Designing a minibinder against a RelE/ParE family toxin

The starting design is a 71-residue minibinder that lays a helix across the helices of its target and pairs a strand with one of the target's strands. The target is a RelE/ParE family toxin of a type II toxin-antitoxin system from Acidobacteriota.

Target sequence: MAGSGDPQEGFAAGFTPAGPQKVKRTGLRLSEAAAADIVEQADRYKEQSGPPLAKRWEKAVTSALLRVLENPRAGTICTFRRAELSGVRRVPVAGFRKHLIFYQFRGAEILVLRVLHGARDLESLR

Starting design: QKKKIVVINADDDDGLAELFRLILRDPVEDGVDEAEYTYRNKNFTLDATVQPRDSSSGGDVRITINYQPKQ

On the binder's first helix, Leu16 and Phe20 meet target Thr62, Leu24 rests against target Ala35 and Ile38, and Arg25 forms salt bridges with target Asp43 and Glu58. Binder Val61, Ile63 and Ile65 make backbone hydrogen bonds with the target strand, while binder Tyr67 lies against target Glu70.

All structures and effects on binding here are computed, not measured. Each mutant is made from, and compared with, the best design so far, called the template.

1. How does the L16I mutant fare against the starting design? It is predicted to fare about equally. Isoleucine keeps this helix position's contact with target Thr62 and adds target Leu66, so one greasy side chain seems to substitute for the other. The replacement is not kept.

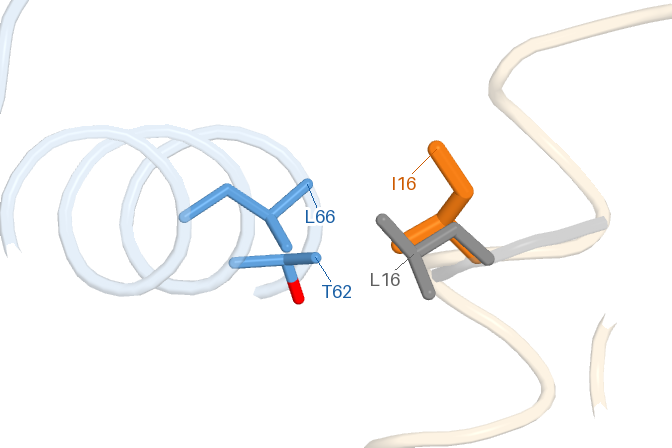
L16I beside target Thr62 and Leu66, with the old side chain gray, the new one orange and target residues blue. Dashes in these pictures mark polar contacts in a single prediction; the text goes by what most predictions agree on, which may be fewer bonds.

2. Do N9D and L16P together improve, impair or maintain binding? They are predicted to improve it greatly. Loop position 9 has no lasting target contact before or after. Position 16 trades target Thr62 for Leu66, which binder Leu46 now also meets, and binder Leu24 reaches target Val39. Nonpolar surfaces may fit better, but neither replacement can be credited alone. This mutant becomes the template.

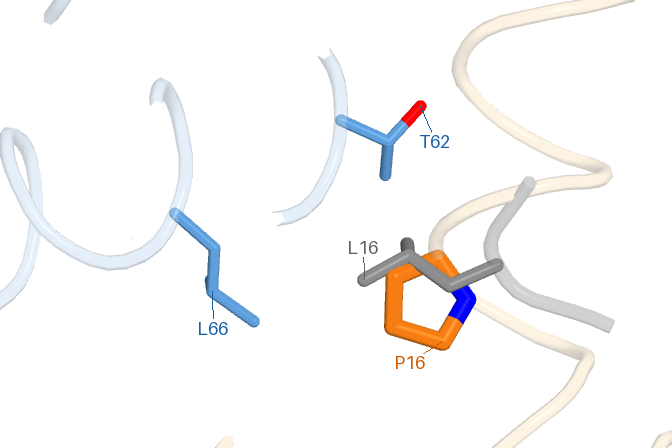
L16P with target Thr62 and Leu66.

3. What do L46I and V61K do to the strength of the complex? Nothing notable, by prediction. In the third strand, Ile46 touches target Leu66 as leucine does. Loop residue Val61 only grazes target Glu32, whereas Lys61 hydrogen-bonds to it through the backbone. Neither replacement is kept.

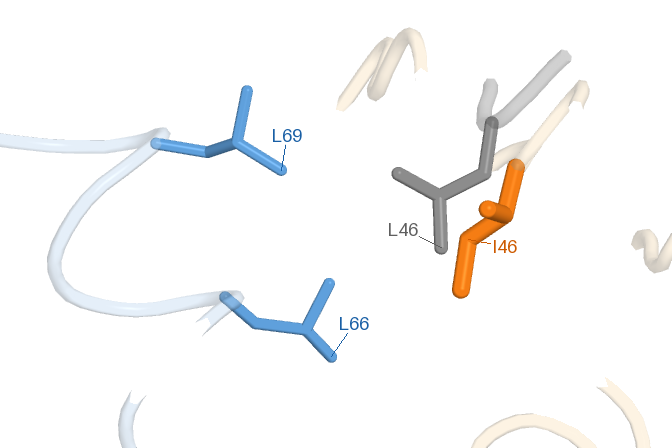
L46I with target Leu66 and Leu69.

4. Would Q68T bind any differently from the template? No, the expected binding is essentially the same. Gln68, in the fourth strand, leans on target Val23 and Arg25, which threonine only brushes, suggesting that these contacts contribute little. The template stays.

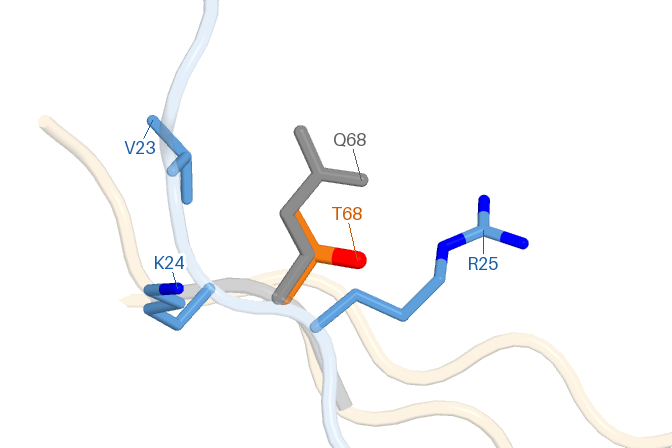
Q68T with target Val23, Lys24 and Arg25.

5. How does R25D compare with the template? It is predicted to fare far worse. The helix loses its salt bridges to target Asp43 and Glu58, aspartate finds no stable partner, and the binder moves. A short, negative side chain is probably repelled by this acidic patch.

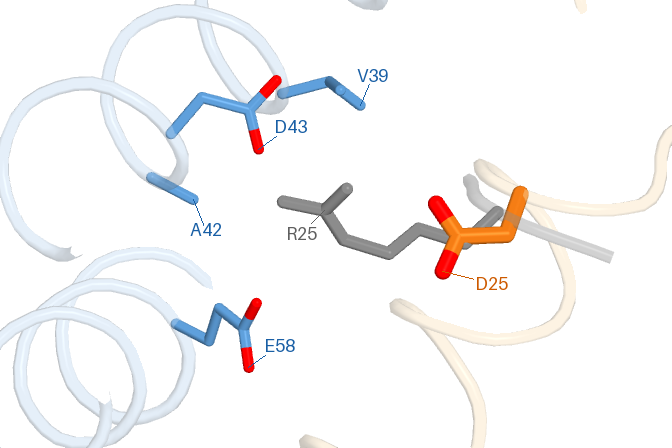
R25D with target Val39, Ala42, Asp43 and Glu58.

6. Should P16V improve, impair or maintain binding? It is expected to maintain it. Valine retains the contact with target Leu66 and adds Thr62, although binder Leu46 loses touch with Leu66. Proline's ring therefore seems dispensable, but the template keeps Pro16.

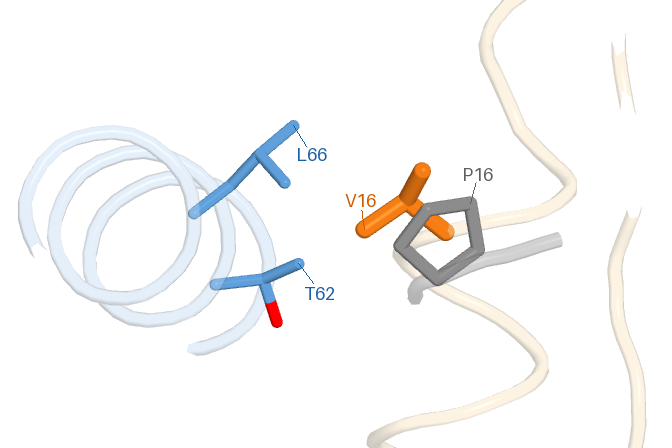
P16V with target Thr62 and Leu66.

7. What does R25Y do to the modelled complex? It weakens it. Tyrosine lies against target Val39 and hydrogen-bonds to target Glu58, but the salt bridges vanish and the binder settles differently. A neutral hydrogen bond apparently cannot replace charge pairing here.

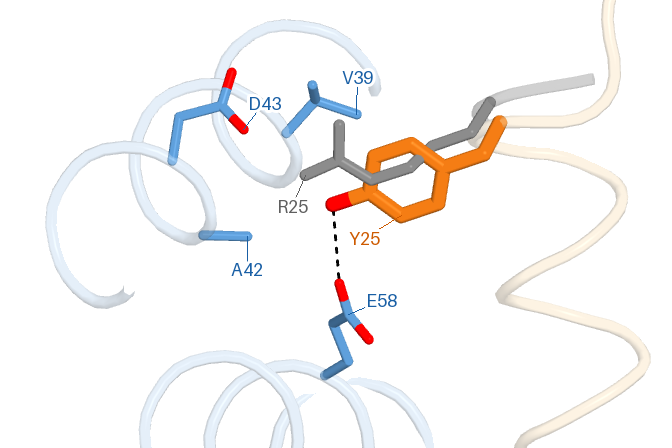
R25Y with target Val39, Ala42, Asp43 and Glu58.

8. Would R25H with F44N bind any differently? Yes, far more weakly in the prediction. His25 touches target Val39 without arginine's salt bridges, Asn44 in the third strand loses phenylalanine's faint contact with target Leu66, and the binder is displaced. Lost charge pairing plausibly contributes, though the replacements' effects cannot be separated.

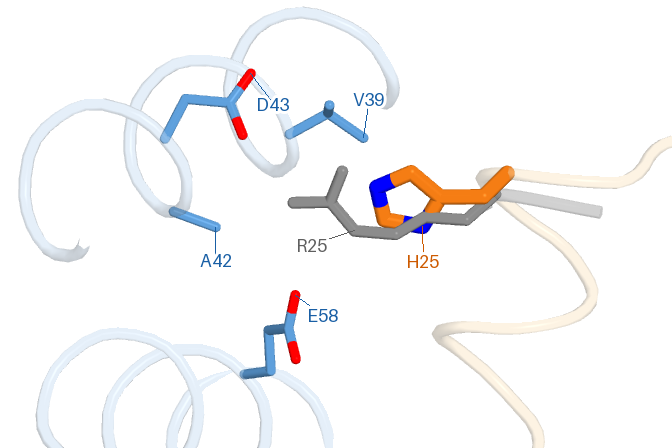
R25H with target Val39, Ala42, Asp43 and Glu58.

9. How does the L46W mutant fare? Its computed binding is far worse. Tryptophan still meets target Leu66, but the binder repositions, losing Phe20's contact with target Leu65 and Ile63's backbone bond to target Leu30. Since isoleucine is tolerated in mutant 3, the large ring is probably too bulky.

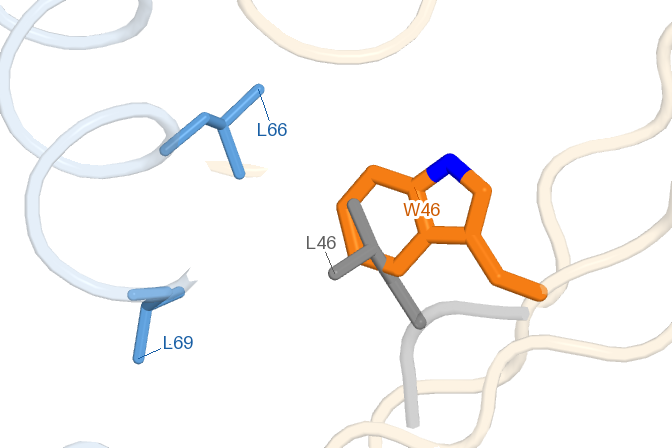
L46W with target Leu66 and Leu69.

10. Does Y67S improve, impair or maintain binding? It is predicted to impair it. In the template's fourth strand, Tyr67 covers target Leu66, Leu69 and Glu70 and pairs its backbone with target Thr26. Serine holds none of these contacts, and the binder shifts. The ring may anchor this end of the strand.

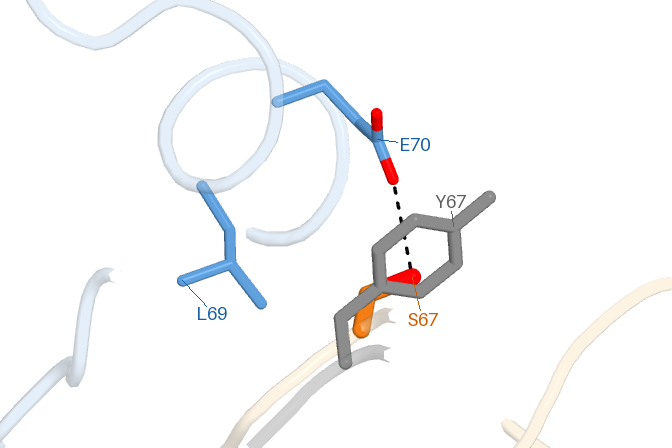
Y67S with target Leu69 and Glu70, the old binder overlaid on the new pose.

11. What does V61W do to the strength of the complex? It is expected to weaken it. Valine's marginal contact with target Glu32 goes, and tryptophan gains no consistent partner. So small a change in contacts does not explain the result.

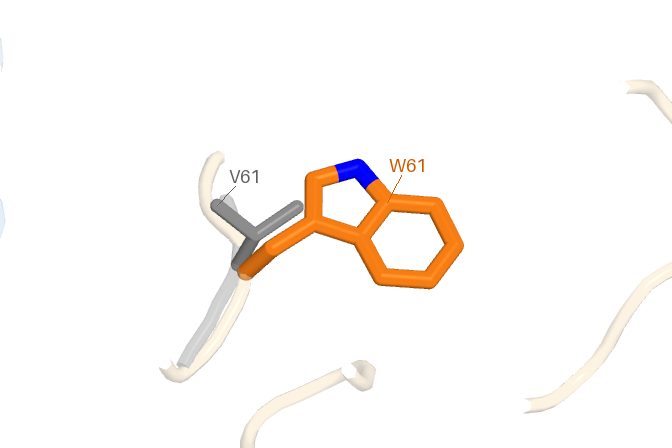
V61W, the old binder overlaid on the new pose, with no target residue near enough to draw.

12. Would F44K change how the binder holds the target? Yes, the predicted hold is far weaker. Phe44 only skims target Leu66 and lysine makes no lasting contact, yet the binder moves and its Phe20 leaves target Leu65. Phenylalanine may support the binder's own fold in a way a charged side chain cannot.

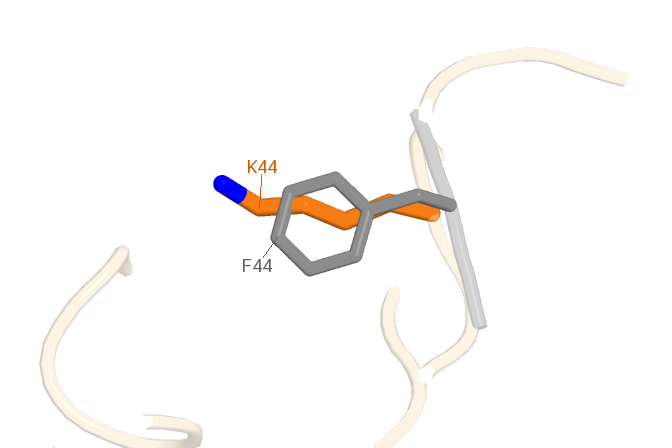
F44K, the old binder overlaid on the new pose, with no target residue near enough to draw.

13. How does F44W compare with the template? It is predicted to fare far worse. Tryptophan loses the light touch on target Leu66, and the displaced binder gives up backbone bonds to target Leu28 and Leu30. Aromatic character seems insufficient, so phenylalanine's size and shape may matter.

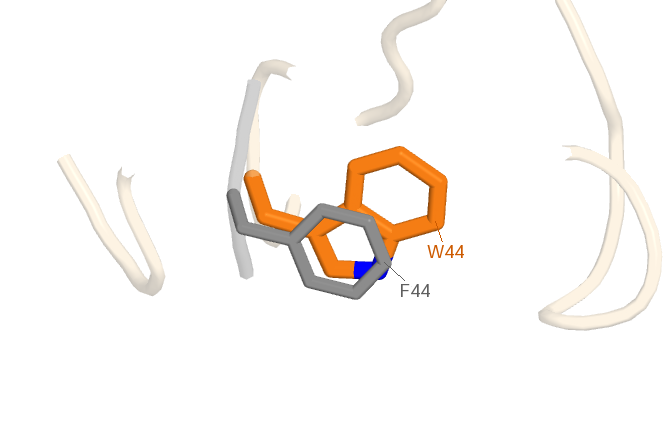
F44W, the old binder overlaid on the new pose, with no target residue near enough to draw.

14. Should F20Y improve, impair or maintain binding? It is expected to impair it severely. The ring on the binder's helix moves from target Thr62 and Leu65 to Ile38 and Glu58. The whole binder shifts, and its Arg25 loses the salt bridge to Glu58. The added hydroxyl probably suits the original, largely nonpolar site poorly.

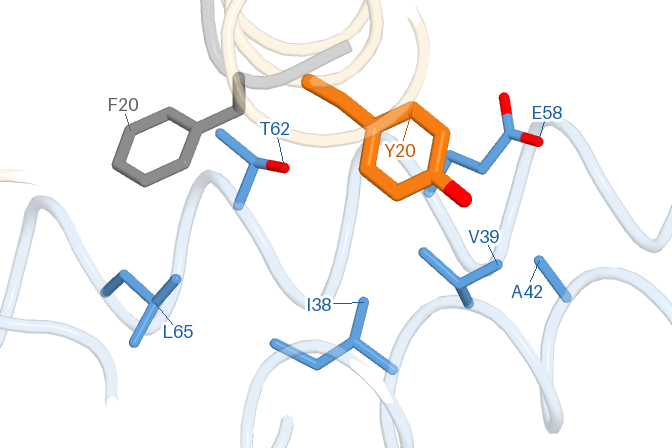
F20Y with target Ile38, Glu58, Thr62, Leu65 and their neighbours.

15. What does V61E do to the modelled complex? It strengthens it. Where valine scarcely reaches target Glu32, glutamate lies against target Arg29 and Leu111 and forms a salt bridge with Arg29. Like-charge encounters also disappear, between binder Asp60 and target Glu32 and between binder Arg62 and target Arg29. Better charge matching along the loop is the likely reason. This mutant becomes the template.

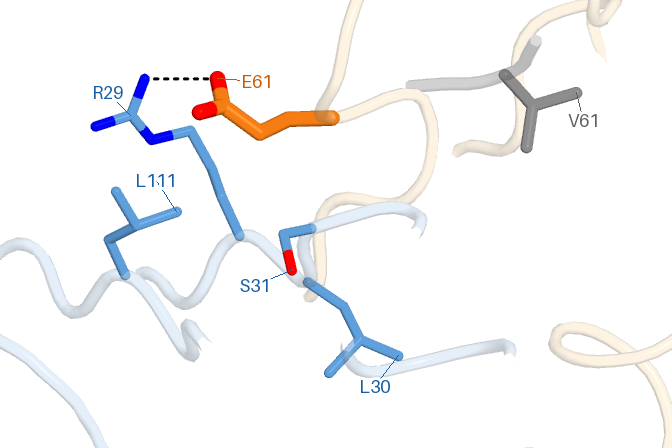
V61E with target Arg29, Leu30, Ser31 and Leu111, the old binder overlaid on the new pose.

16. Would P69W bind any differently from the template? Yes, more weakly by prediction. Pro69, in the fourth strand, sits against target Val23. Tryptophan instead meets target Lys24 and pairs with its backbone. These contacts look reasonable and leave the decline unexplained.

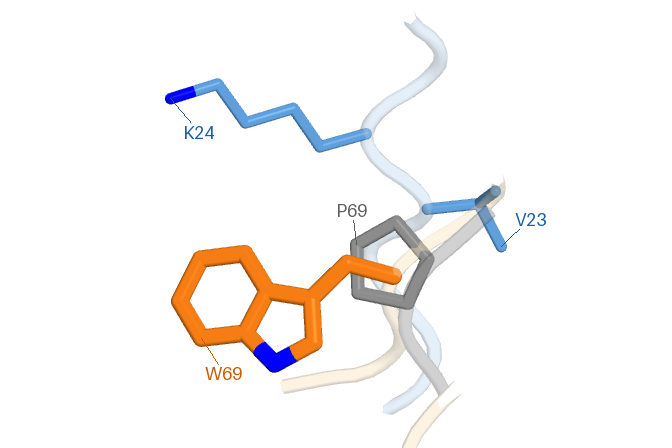
P69W with target Val23 and Lys24.

17. How does the mutant with D13E and Q68T fare? Its computed binding is about equal to the template's. Loop position 13 loses a faint contact with target Lys59, while position 68 leaves target Val23 and just brushes target Arg25. Both positions appear peripheral, and neither replacement is kept.

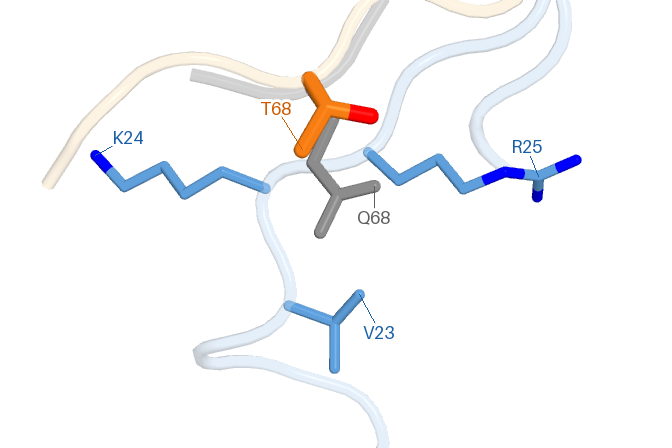
Q68T with target Val23, Lys24 and Arg25.

18. Does Y67A improve, impair or maintain binding? It is predicted to impair it greatly. Tyrosine's backbone bond to target Thr26 and its contacts with target Leu69 and Glu70 dwindle to glancing touches on Thr26 and Leu69. The binder moves, bringing its acidic Asp60 and Glu61 near target Glu32. As with serine, a small side chain seems unable to secure the strand.

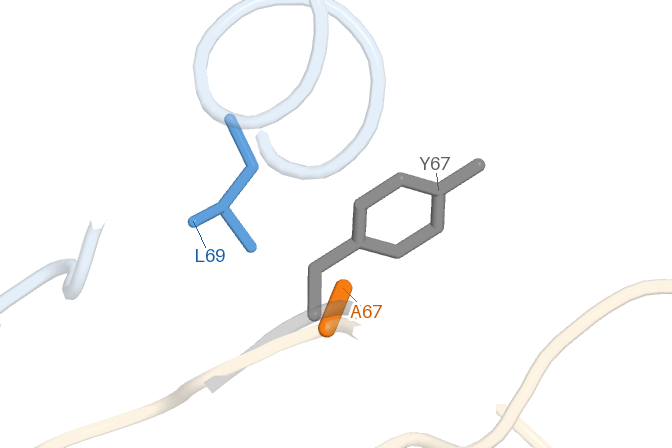
Y67A with target Leu69, the old binder overlaid on the new pose.

The best design is mutant 15, which carries N9D, L16P and V61E. It is predicted to bind far better than the starting design, and its interface is modelled with confidence.

Final design: QKKKIVVIDADDDDGPAELFRLILRDPVEDGVDEAEYTYRNKNFTLDATVQPRDSSSGGDERITINYQPKQ

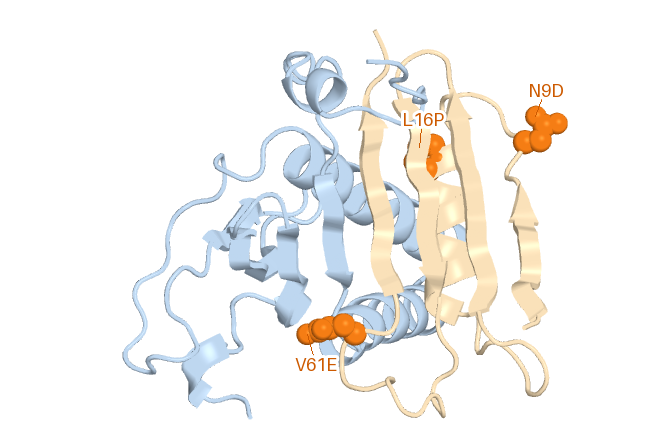
The final complex, with the target pale blue, the binder pale orange and side chains that differ from the start as orange spheres.

Against this target, the predictions favor a binder helix with nonpolar Phe20 against target Thr62 and Leu65, and positive Arg25 bridging target Asp43 and Glu58. They favor a strand whose Ile63, Ile65 and Tyr67 pair with the backbone of target Leu30, Leu28 and Thr26, with tyrosine's ring over target Leu69 and Glu70. They also prefer a negative side chain at binder position 61 facing target Arg29, phenylalanine at binder position 44, and leucine or isoleucine at 46. Alongside Asp9, proline or valine serves at 16, while 13 and 68 accept the modest changes tried.

The predictions disfavor removing the binder's positive charge at 25, adding a hydroxyl at 20, shrinking 67, putting lysine at 44, or placing tryptophan at 44, 46, 61 or 69.